# Reading an acidic paratope against a basic helix-turn-helix face

Here is the chemical problem. The target is an HTH cro/C1-type domain-containing protein from unclassified Flavobacteriaceae, and the face in question has two characters. One side is crowded with arginine and lysine, which invite negative charge. The other is a mostly greasy patch edged with polar side chains, which invites shape and hydrophobic contact. An antibody Fv sitting here has to satisfy both at once. Every structure and every binding effect below is inferred by computation, not observed at the bench.

Target sequence: MMSIHSRIEYIILQEKLSIAAFERQIGVGRNSLSTSLRKQSAISHEVITKIFEHFPRYSLDWILFGNKNPEDIEIEKLSAEIVSIIKQWRDLGAKNI

Starting design, heavy chain (HC) and light chain (LC): VH: EVQLVESGAEVVKPGASVKMSCKASGYTFDDYDIHWIKQTPGQGLEWIGAIYEDDGETSYTQKFKVKATLTSDKSSSTAYMQLSSLTSEDSAVYFCARSPGTLLKILDYWGQGTSVTVSS VL: DIVMTQSPASLTVSLGQRATISCRASKSTGGDDDFGIHWYQQRPGQPPKLLIYLMSVRNSGVPARFNGSGSGTDFTLNIHPVEEEDAATYYCQHAGTYPLTFGSGTKLEIK

Folding the sequences together gives this model.
């Protein structure tokens, strides 16, 4: 069974980035995600939210749970709308799940 | 353009040591891990080990733990491998390669190879 | 260590036909085995080049005629239709655990 760590590395590699460049793009500290991925330690909801906000073409259901398709072309437009909703939640101080 | 340029061919005597280099350009050196791979004449790829960008730790195949030492110099964007106590079995082409991921270990760009010949 | 058994050792294929290269892992490590399967192409006199990563994802610039598939311990690289520039040695790589291990290589020749 594929781990969340491997799914995140899949996204990084699909985007043609190093882990360090990915960290810079999503706005997390240098080596914070790299260390978590190498040691397979916990990934915070804040990191997951930033990944989805910057790369919304990847299904949040797949990122979190490994369900079926990492991407869905028919959902790309909907994913942009979801990112907007998540930003509203964050700006209003809404708690993550 | 991403490049890994390795040091030149070495002809050495049995029992000697050799230190080869892998100079990176065209990308941020500190963003990637460096792996080393041995290719014996005719074919056969053997992973020697890696040096990781996040903490500078190393991993080695057990066969190479005593044979090889991996280091890097971030200021010169150069990785190094030293091979010790050389025998004819160490005659090979040695590649460096970079990896963007720590768990999935994809080797996306390779150097041109350093030929080492151990002559009796 | 995971031993990758690659077959055939060499293969001669007519231009435009299908080349099929197999790679078998000595055991499953569970978890991310499929994600740790990569394919490299090495043309004569050149270093290996990343061809397919994560079992089935083509690297930049790799034509659609290259297809990787498999699961568990059995993996396949298919080349269809085979073209002149495909003459090379192909290696699979297992990276799901340390140490990283490679198949013995398959030399593809075009007739």
């Amino acid at each position: 069974m594929m781990s969340i760590h491997s799914r995140i590395e899949y996204i990084i590699l699909q985007e043609k980035l190093s882990i360090a460049a990915f960290e810079r793009q999503i706005g997390v500290g240098r080596n914070s995600l790299s260390t978590s991925l190498r040691k397979q330690s916990a990934i915070s909801h804040e990191v997951i939210t930033k990944i989805f906000e910057h790369f919304p073409r990847y299904s949040l259901d797949w990122i979190l749970f490994g369900n079926k398709n990492p991407e869905d072309i028919e959902i790309e437009k909907l994913s942009a709308e979801i990112v907007s909703i998540i930003k509203q939640w964050r700006d209003l101080g809404a708690k993550n799940i | 353009e991403v490049q890994l340029v390795e040091s030149g061919a070495e002809v050495v005597k049995p029992g000697a040591s050799v230190k080869m280099s892998c100079k990176a350009s065209g990308y941020t050196f500190d963003d990637y891990d460096i792996h080393w791979i041995k290719q014996t004449p005719g074919q056969g790829l053997e992973w020697i080990g890696a040096i990781y960008e996040d903490d500078g730790e190393t991993s080695y195949t057990q066969k190479f733990k005593v044979k090889a030492t991996l280091t890097s110099d971030k200021s010169s964007s150069t990785a190094y491998m030293q091979l010790s106590s050389l025998t004819s079995e160490d005659s090979a082409v040695y590649f460096c390669a970079r990896s963007p991921g720590t768990l999935l270990k994809i080797l996306d760009y390779w150097g041109q190879g350093t030929s080492v010949t151990v002559s009796s | 260590d995971i031993v990758m058994t690659q077959s055939p050792a060499s293969l001669t294929v007519s231009l435009g036909q299908r080349a099929t290269i197999s790679c078998r892992a000595s055991k499953s490590t569970g978890g991310d085995d499929d994600f740790g399967i990569h394919w490299y192409q090495q043309r004569p006199g050149q270093p290996p080049k990343l061809l397919i990563y994560l079992m089935s994802v083509r690297n930049s610039g790799v034509p659609a005629r290259f297809n990787g598939s498999g699961s568990g311990t059995d993996f396949t690289l298919n080349i269809h239709p085979v073209e002149e520039e495909d003459a090379a040695t192909y290696y699979c790589q297992h990276a799901g655990t340390y140490p990283l291990t490679f198949g013995s290589g398959t030399k593809l020749e075009i007739k």

Residues are numbered sequentially along each chain, not by an antibody scheme.

In the starting model, acids in the first two HC loops face target Arg24, Arg30 and Arg38. The third HC loop lies along target Glu9, Leu13 and Ile19, while the LC covers target Met2, Tyr10 and Gln14. This is our first reference. Each mutant carries one edit and is compared with the reference of the moment.

## Glutamine in place of HC Asp31

Glutamine in place of HC Asp31, in CDR-H1, is predicted to be strongly deleterious, so the reference stays. In the reference, Asp31 forms salt bridges with target Arg24 and Arg30 and rests against Ala20. The mutant's pose is too uncertain to say what glutamine touches. What is certain is the chemistry: glutamine is polar but uncharged, so it cannot form those salt bridges. That loss is the likely reason.

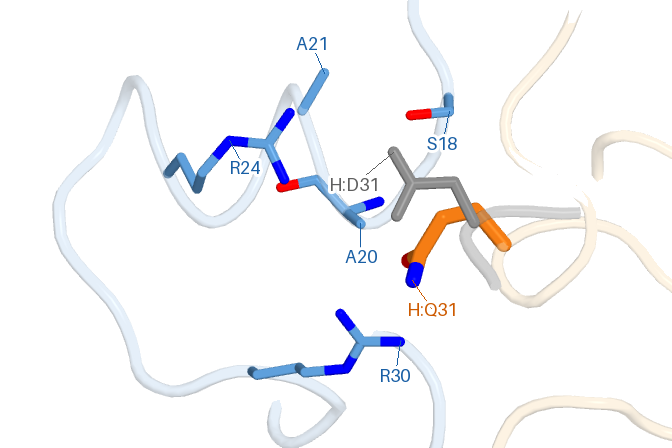
Glutamine (orange) in place of HC Asp31 (gray), with target residues Ser18, Ala20, Ala21, Arg24 and Arg30 in blue. Each close-up shows one of several predicted models, with close polar atoms joined by dashes; some don't hold up in repeat predictions, and the text doesn't count them.

## Tryptophan in place of HC Tyr52

Tryptophan in place of HC Tyr52, in CDR-H2, is predicted to weaken binding, and the reference is kept. Tyr52 lies against target Arg38. The tryptophan holds no lasting contact with the target, and nearby HC Glu57 loses its salt bridge with Arg38 as well. Both rings are aromatic, so aromaticity alone is not enough here; the larger side chain probably fits less well.

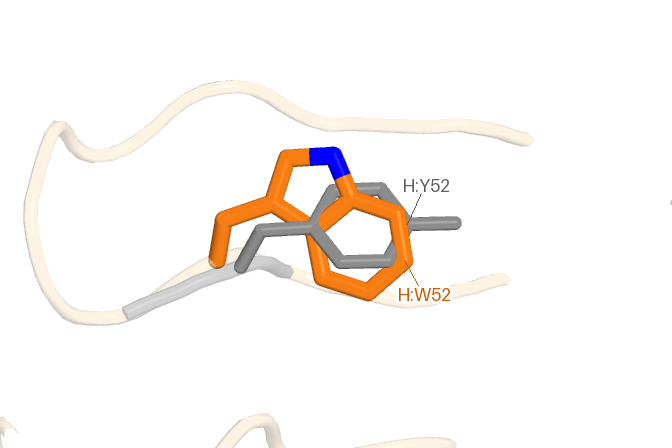
Tryptophan in place of HC Tyr52, with the old binder laid onto the new pose; no target residue is close enough to be drawn.

## Threonine in place of HC Asp55

Threonine in place of HC Asp55 is predicted to be deleterious, and we do not carry it forward. Asp55 also sits in CDR-H2, where it forms a salt bridge with target Arg38. Threonine keeps only a marginal touch on that arginine. It is small and neutral, and the missing negative charge plausibly accounts for the result.

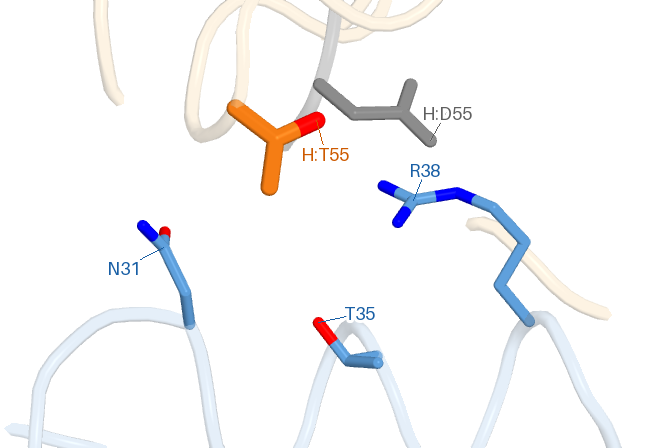
Threonine in place of HC Asp55, with target residues Asn31, Thr35 and Arg38.

## Glycine in place of LC Phe35

Now to the other side of the interface. Glycine in place of LC Phe35, in CDR-L1, is predicted to weaken binding, so the reference again stands. The phenylalanine nestles against target Met2 and Tyr10. Glycine has no side chain to offer, and those contacts vanish. Losing the hydrophobic surface is the natural inference.

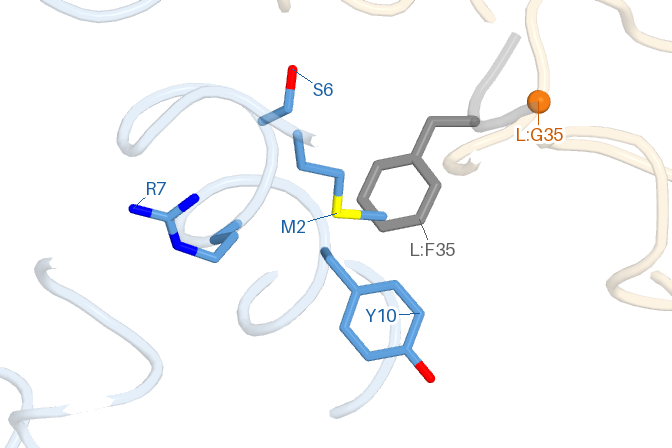
Glycine in place of LC Phe35, with target residues Met2, Ser6, Arg7 and Tyr10.

## Leucine in place of HC Asp31

Back to CDR-H1. Leucine in place of HC Asp31 is predicted to be deleterious, and the reference does not change. The aspartate's partners are the same as before: Arg24 and Arg30 through charge, Ala20 through packing. This mutant's pose is also unreliable, so leucine's own contacts cannot be read. Still, a greasy side chain cannot answer two arginines, and the lost charge is again the likely cause.

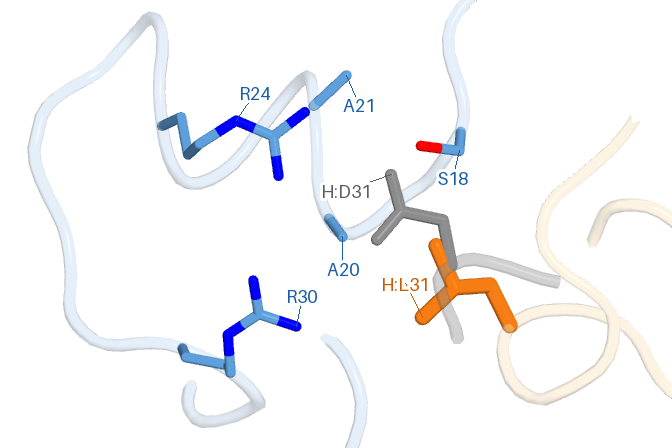
Leucine in place of HC Asp31, with target residues Ser18, Ala20, Ala21, Arg24 and Arg30.

## Aspartate in place of HC Tyr32

If acids suit this loop, does one more help? Aspartate in place of HC Tyr32 is predicted to weaken binding, and it is set aside. Tyr32 leans on target Ser18, and the aspartate keeps no stable hold on the target. Its neighbours shift too. HC Asp30 exchanges a backbone hydrogen bond to Arg30 for a salt bridge with it, while HC Asp31 loses its salt bridge with Arg24. That last loss may be what costs the mutant.

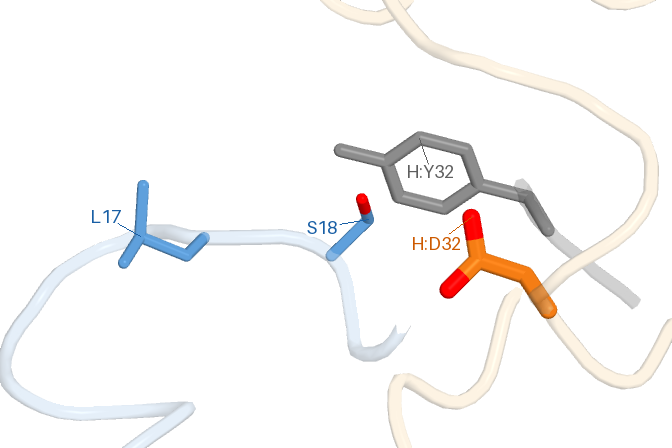
Aspartate in place of HC Tyr32, with target residues Leu17 and Ser18.

## Methionine in place of HC Tyr32

Methionine in place of HC Tyr32 is predicted to be about neutral, which is not enough to replace the reference. The side chain now only grazes Ser18, so the tyrosine's contact there seems to matter little. Elsewhere, HC Asp54 gains a hydrogen bond to the backbone of target Thr35, and HC Asp55 and Glu57 gain salt bridges with Lys39. Those gains bring no clear predicted benefit, perhaps because they only offset what the tyrosine gave.

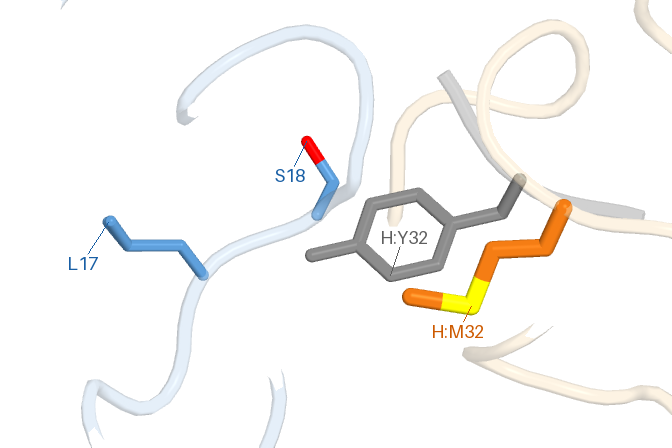
Methionine in place of HC Tyr32, with target residues Leu17 and Ser18.

## Phenylalanine in place of HC Leu104

Phenylalanine in place of HC Leu104, in CDR-H3, is predicted to be beneficial, and this mutant becomes the new reference. The leucine already touches target Glu9 and Leu13, and its backbone hydrogen bonds to Glu9. Phenylalanine keeps all of that and adds contact with Ser6. A larger hydrophobic side chain covering more of this patch is a reasonable explanation.

It may not be the whole one. In the same model, HC Asp54 comes to rest on Ser34, and HC Asp55 and Glu57 gain salt bridges with Lys39. How much each change contributes cannot be separated.

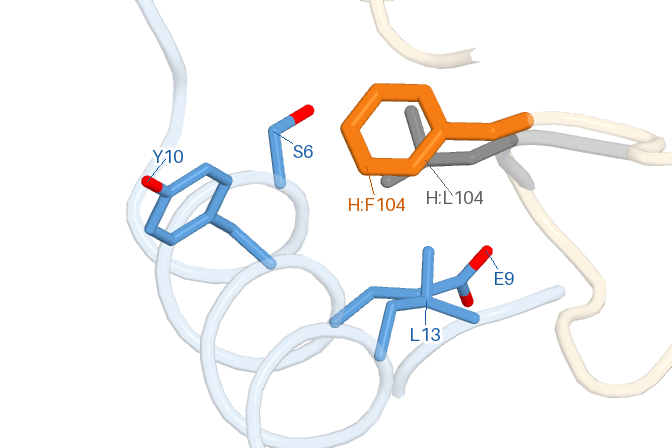
Phenylalanine in place of HC Leu104, with target residues Ser6, Glu9, Tyr10 and Leu13.

## Tyrosine in place of HC Asp31

With Phe104 in place, tyrosine in place of HC Asp31 is predicted to be deleterious, and the reference holds. This one is instructive, because the tyrosine is well occupied. It lies against Ser18, Ala20, Ala21 and Arg30, and hydrogen bonds to Arg24. HC Asp30 even picks up a salt bridge with Arg30, and HC Asp54 a hydrogen bond to Thr35. What disappears is the charge of Asp31, with its salt bridges to Arg24 and Arg30. More contact does not appear to make up for it.

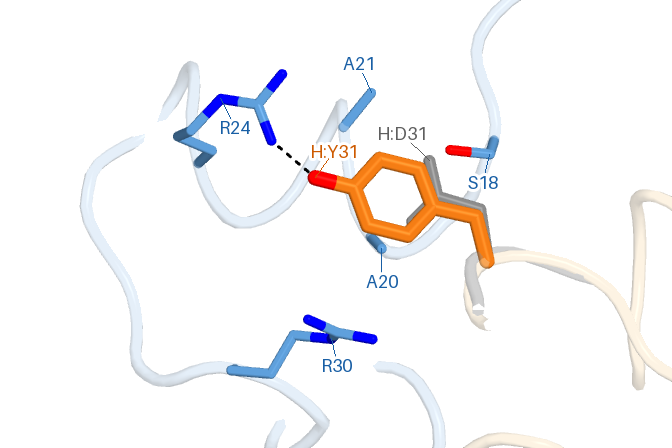
Tyrosine in place of HC Asp31, with the old binder laid onto the new pose and target residues Ser18, Ala20, Ala21, Arg24 and Arg30.

## Threonine in place of LC Val57

Threonine in place of LC Val57, in CDR-L2, is predicted to strengthen binding, and it joins Phe104 in the reference. The valine hardly meets target Gln14. Threonine is similar in size but polar, and it hydrogen bonds to that glutamine, which likely helps.

Other contacts appear alongside: HC Pro100 with Ser18, HC Phe104 with Met2, and LC Leu54 with Gln14. The benefit may be shared among them.

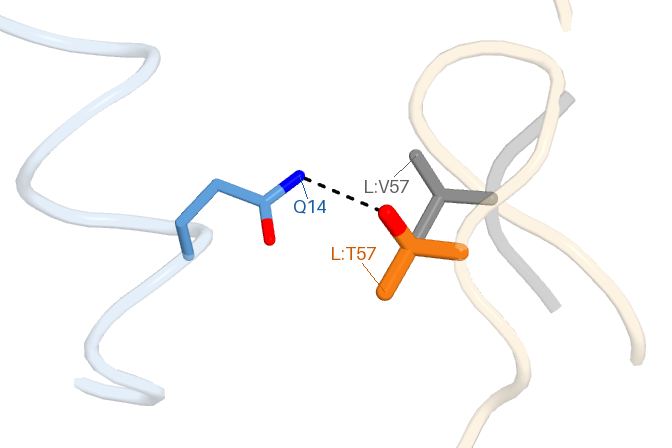
Threonine in place of LC Val57, with target residue Gln14.

## Serine in place of LC Asp32

Serine in place of LC Asp32, in CDR-L1, is predicted to be roughly neutral, so the reference is unchanged. In the starting model this aspartate hydrogen bonds to Ser6 and to the backbone of Ser3, but in the current reference it merely brushes Met2. Serine makes no durable contact at all. With so little to lose, a flat result is unsurprising.

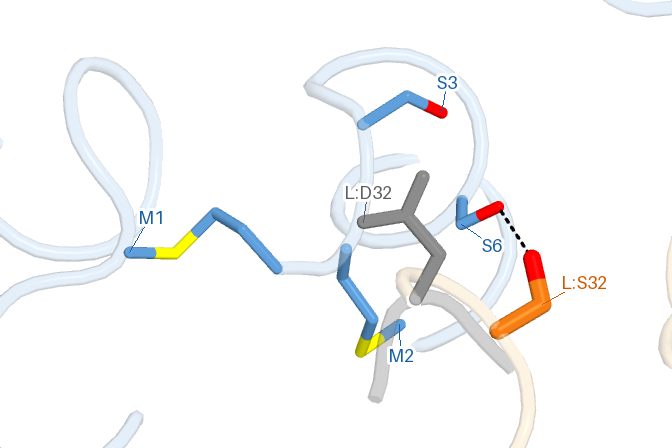
Serine in place of LC Asp32, with target residues Met1, Met2, Ser3 and Ser6.

## Asparagine in place of HC Asp55

Asparagine in place of HC Asp55 is predicted to be deleterious, and it goes no further. In this reference, Asp55 forms salt bridges with both Arg38 and Lys39. Asparagine is nearly the same size but neutral, and it retains just a hydrogen bond to Arg38. HC Asp54 also loses its contacts with Ser34. As with threonine here, the missing charge is the simplest reading.

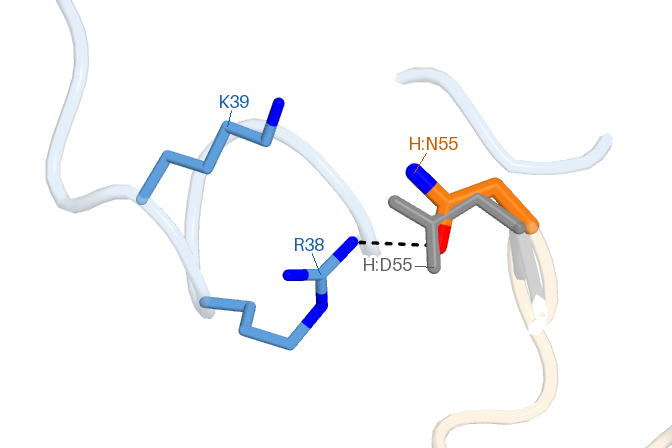
Asparagine in place of HC Asp55, with target residues Arg38 and Lys39.

## Valine in place of HC Thr102

Valine in place of HC Thr102, in CDR-H3, is predicted to weaken binding, leaving the reference as it was. Yet its own contacts look untouched: the backbone hydrogen bond to Glu9 remains, as does the packing against Ile19, Leu37 and Arg38. The losses lie in CDR-H2, where Asp55 and Glu57 give up their salt bridges with Arg38 and Asp54 leaves Ser34. Those losses fit the outcome, but the contacts don't show why this edit would cause them.

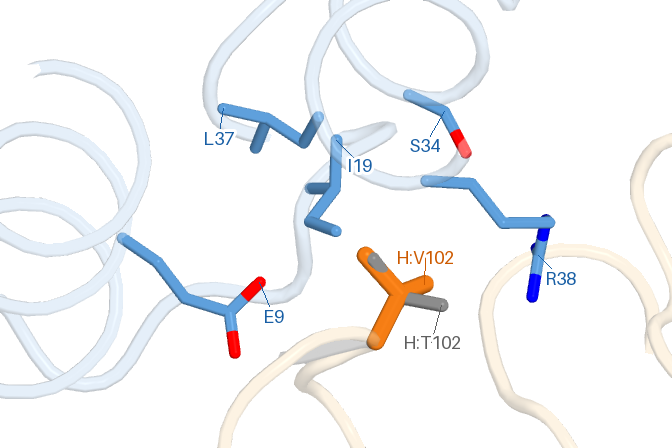
Valine in place of HC Thr102, with target residues Glu9, Ile19, Ser34, Leu37 and Arg38.

## Isoleucine in place of HC Leu103

Isoleucine in place of HC Leu103 is predicted to make no real difference, and the reference stays. Both side chains touch His5, Glu9 and Leu37, and both residues keep the backbone hydrogen bond to Glu9. They are hydrophobic and equal in size, so one seems to stand in for the other.

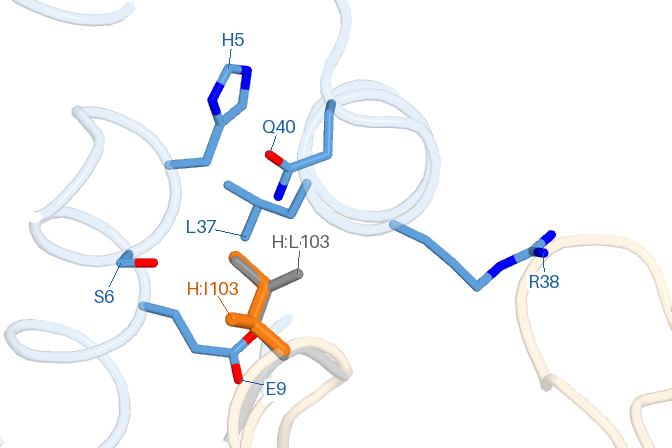
Isoleucine in place of HC Leu103, with target residues His5, Ser6, Glu9, Leu37, Arg38 and Gln40.

## Threonine in place of HC Pro100

Threonine in place of HC Pro100, at the start of the CDR-H3 contact stretch, is predicted to be severely deleterious, and it is dropped. Pro100 touches Leu13 and Ser18 and shares a backbone-to-backbone hydrogen bond with Ile19. Threonine keeps only Leu13. On the LC, Tyr53 loses its hydrogen bond to Lys16, Thr57 loses its own to Gln14, and Leu54 moves off Gln14. Losing contacts on both chains probably explains the size of the drop.

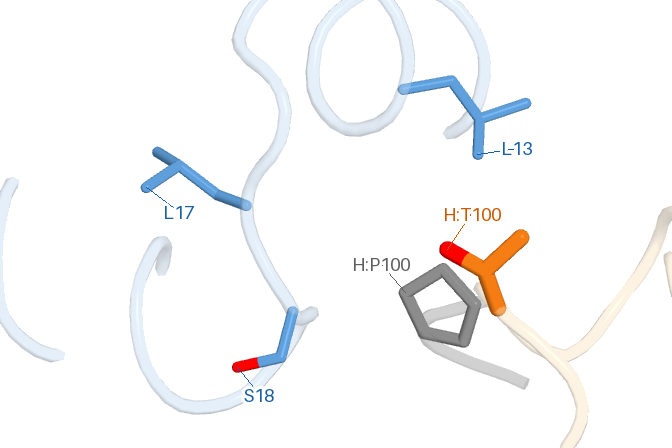
Threonine in place of HC Pro100, with target residues Leu13, Leu17 and Ser18.

## Tyrosine in place of LC Phe35

Tyrosine in place of LC Phe35 is predicted to be neutral, and the reference is retained. The new ring rests against Met2 and Tyr10, just as the old one does. Tyrosine keeps the aromatic surface that glycine lacks, which fits both results at this position.

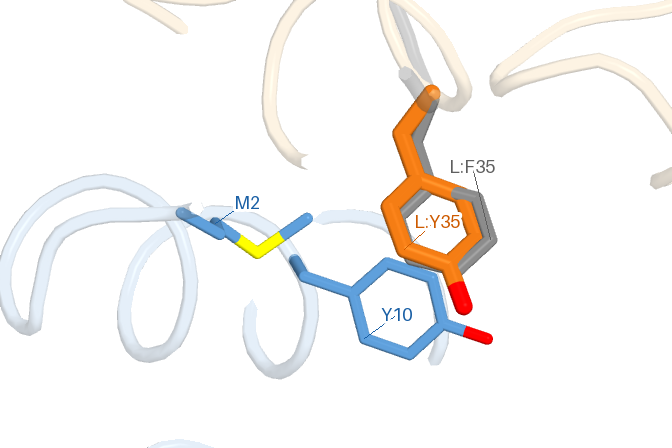
Tyrosine in place of LC Phe35, with target residues Met2 and Tyr10.

## The design that stands

The best design carries phenylalanine at HC 104 and threonine at LC 57, and is otherwise the starting antibody.

Final design: VH: EVQLVESGAEVVKPGASVKMSCKASGYTFDDYDIHWIKQTPGQGLEWIGAIYEDDGETSYTQKFKVKATLTSDKSSSTAYMQLSSLTSEDSAVYFCARSPGTLFKILDYWGQGTSVTVSS VL: DIVMTQSPASLTVSLGQRATISCRASKSTGGDDDFGIHWYQQRPGQPPKLLIYLMSTRNSGVPARFNGSGSGTDFTLNIHPVEEEDAATYYCQHAGTYPLTFGSGTKLEIK

It is predicted to bind much more strongly than the start, and its interface is modelled with confidence. HC Phe104 now reaches Met2, Ser6, Glu9, Tyr10 and Leu13, while LC Thr57 holds its hydrogen bond to Gln14.

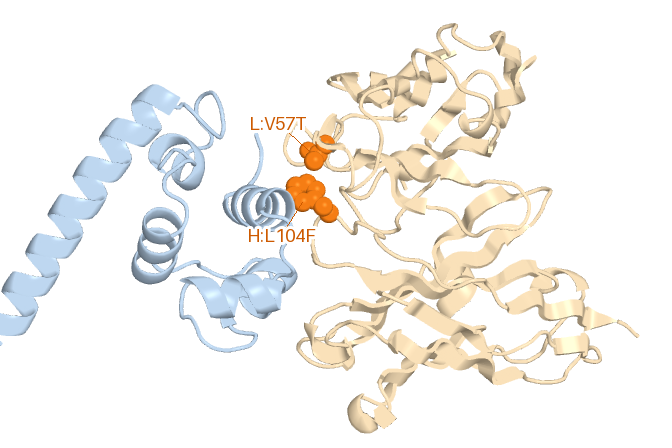
The whole final complex, target in pale blue and binder in pale orange, with the side chains that differ from the start, HC Phe104 and LC Thr57, as orange spheres.

## What this target wants from a binder

First, the predictions favor negative charge against the basic side. HC Asp31 faces Arg24 and Arg30, and glutamine, leucine and tyrosine all fall short there. HC Asp55 faces Arg38 and Lys39, and neither threonine nor asparagine replaces it. HC Glu53, Asp54 and Glu57 make similar contacts but are never edited themselves, so keeping them is a sensible default, not a tested rule. Nor is more acid always better: at HC 32 aspartate is disfavored, while methionine does about as well as tyrosine.

Second, they favor well-fitted hydrophobic contact on the other side. Phenylalanine is preferred to leucine at HC 104, and LC 35 accepts phenylalanine or tyrosine but not glycine. At HC 103, leucine and isoleucine are interchangeable. Size needs care, though, since tryptophan does poorly in place of HC Tyr52, beside Arg38.

Third, some positions call for a particular residue. Proline is strongly preferred to threonine at HC 100, and threonine to valine at HC 102, though the reason at 102 is unclear. At LC 57, a small polar side chain that can reach Gln14 is favored over valine. LC 32 appears tolerant, at least between aspartate and serine.

What to avoid, then, is neutralizing the acids that face the arginines, stripping the aromatic from LC 35, or disturbing HC Pro100. And judge an edit by more than the number of contacts it makes: tyrosine at HC 31 makes plenty, and is still predicted to weaken binding.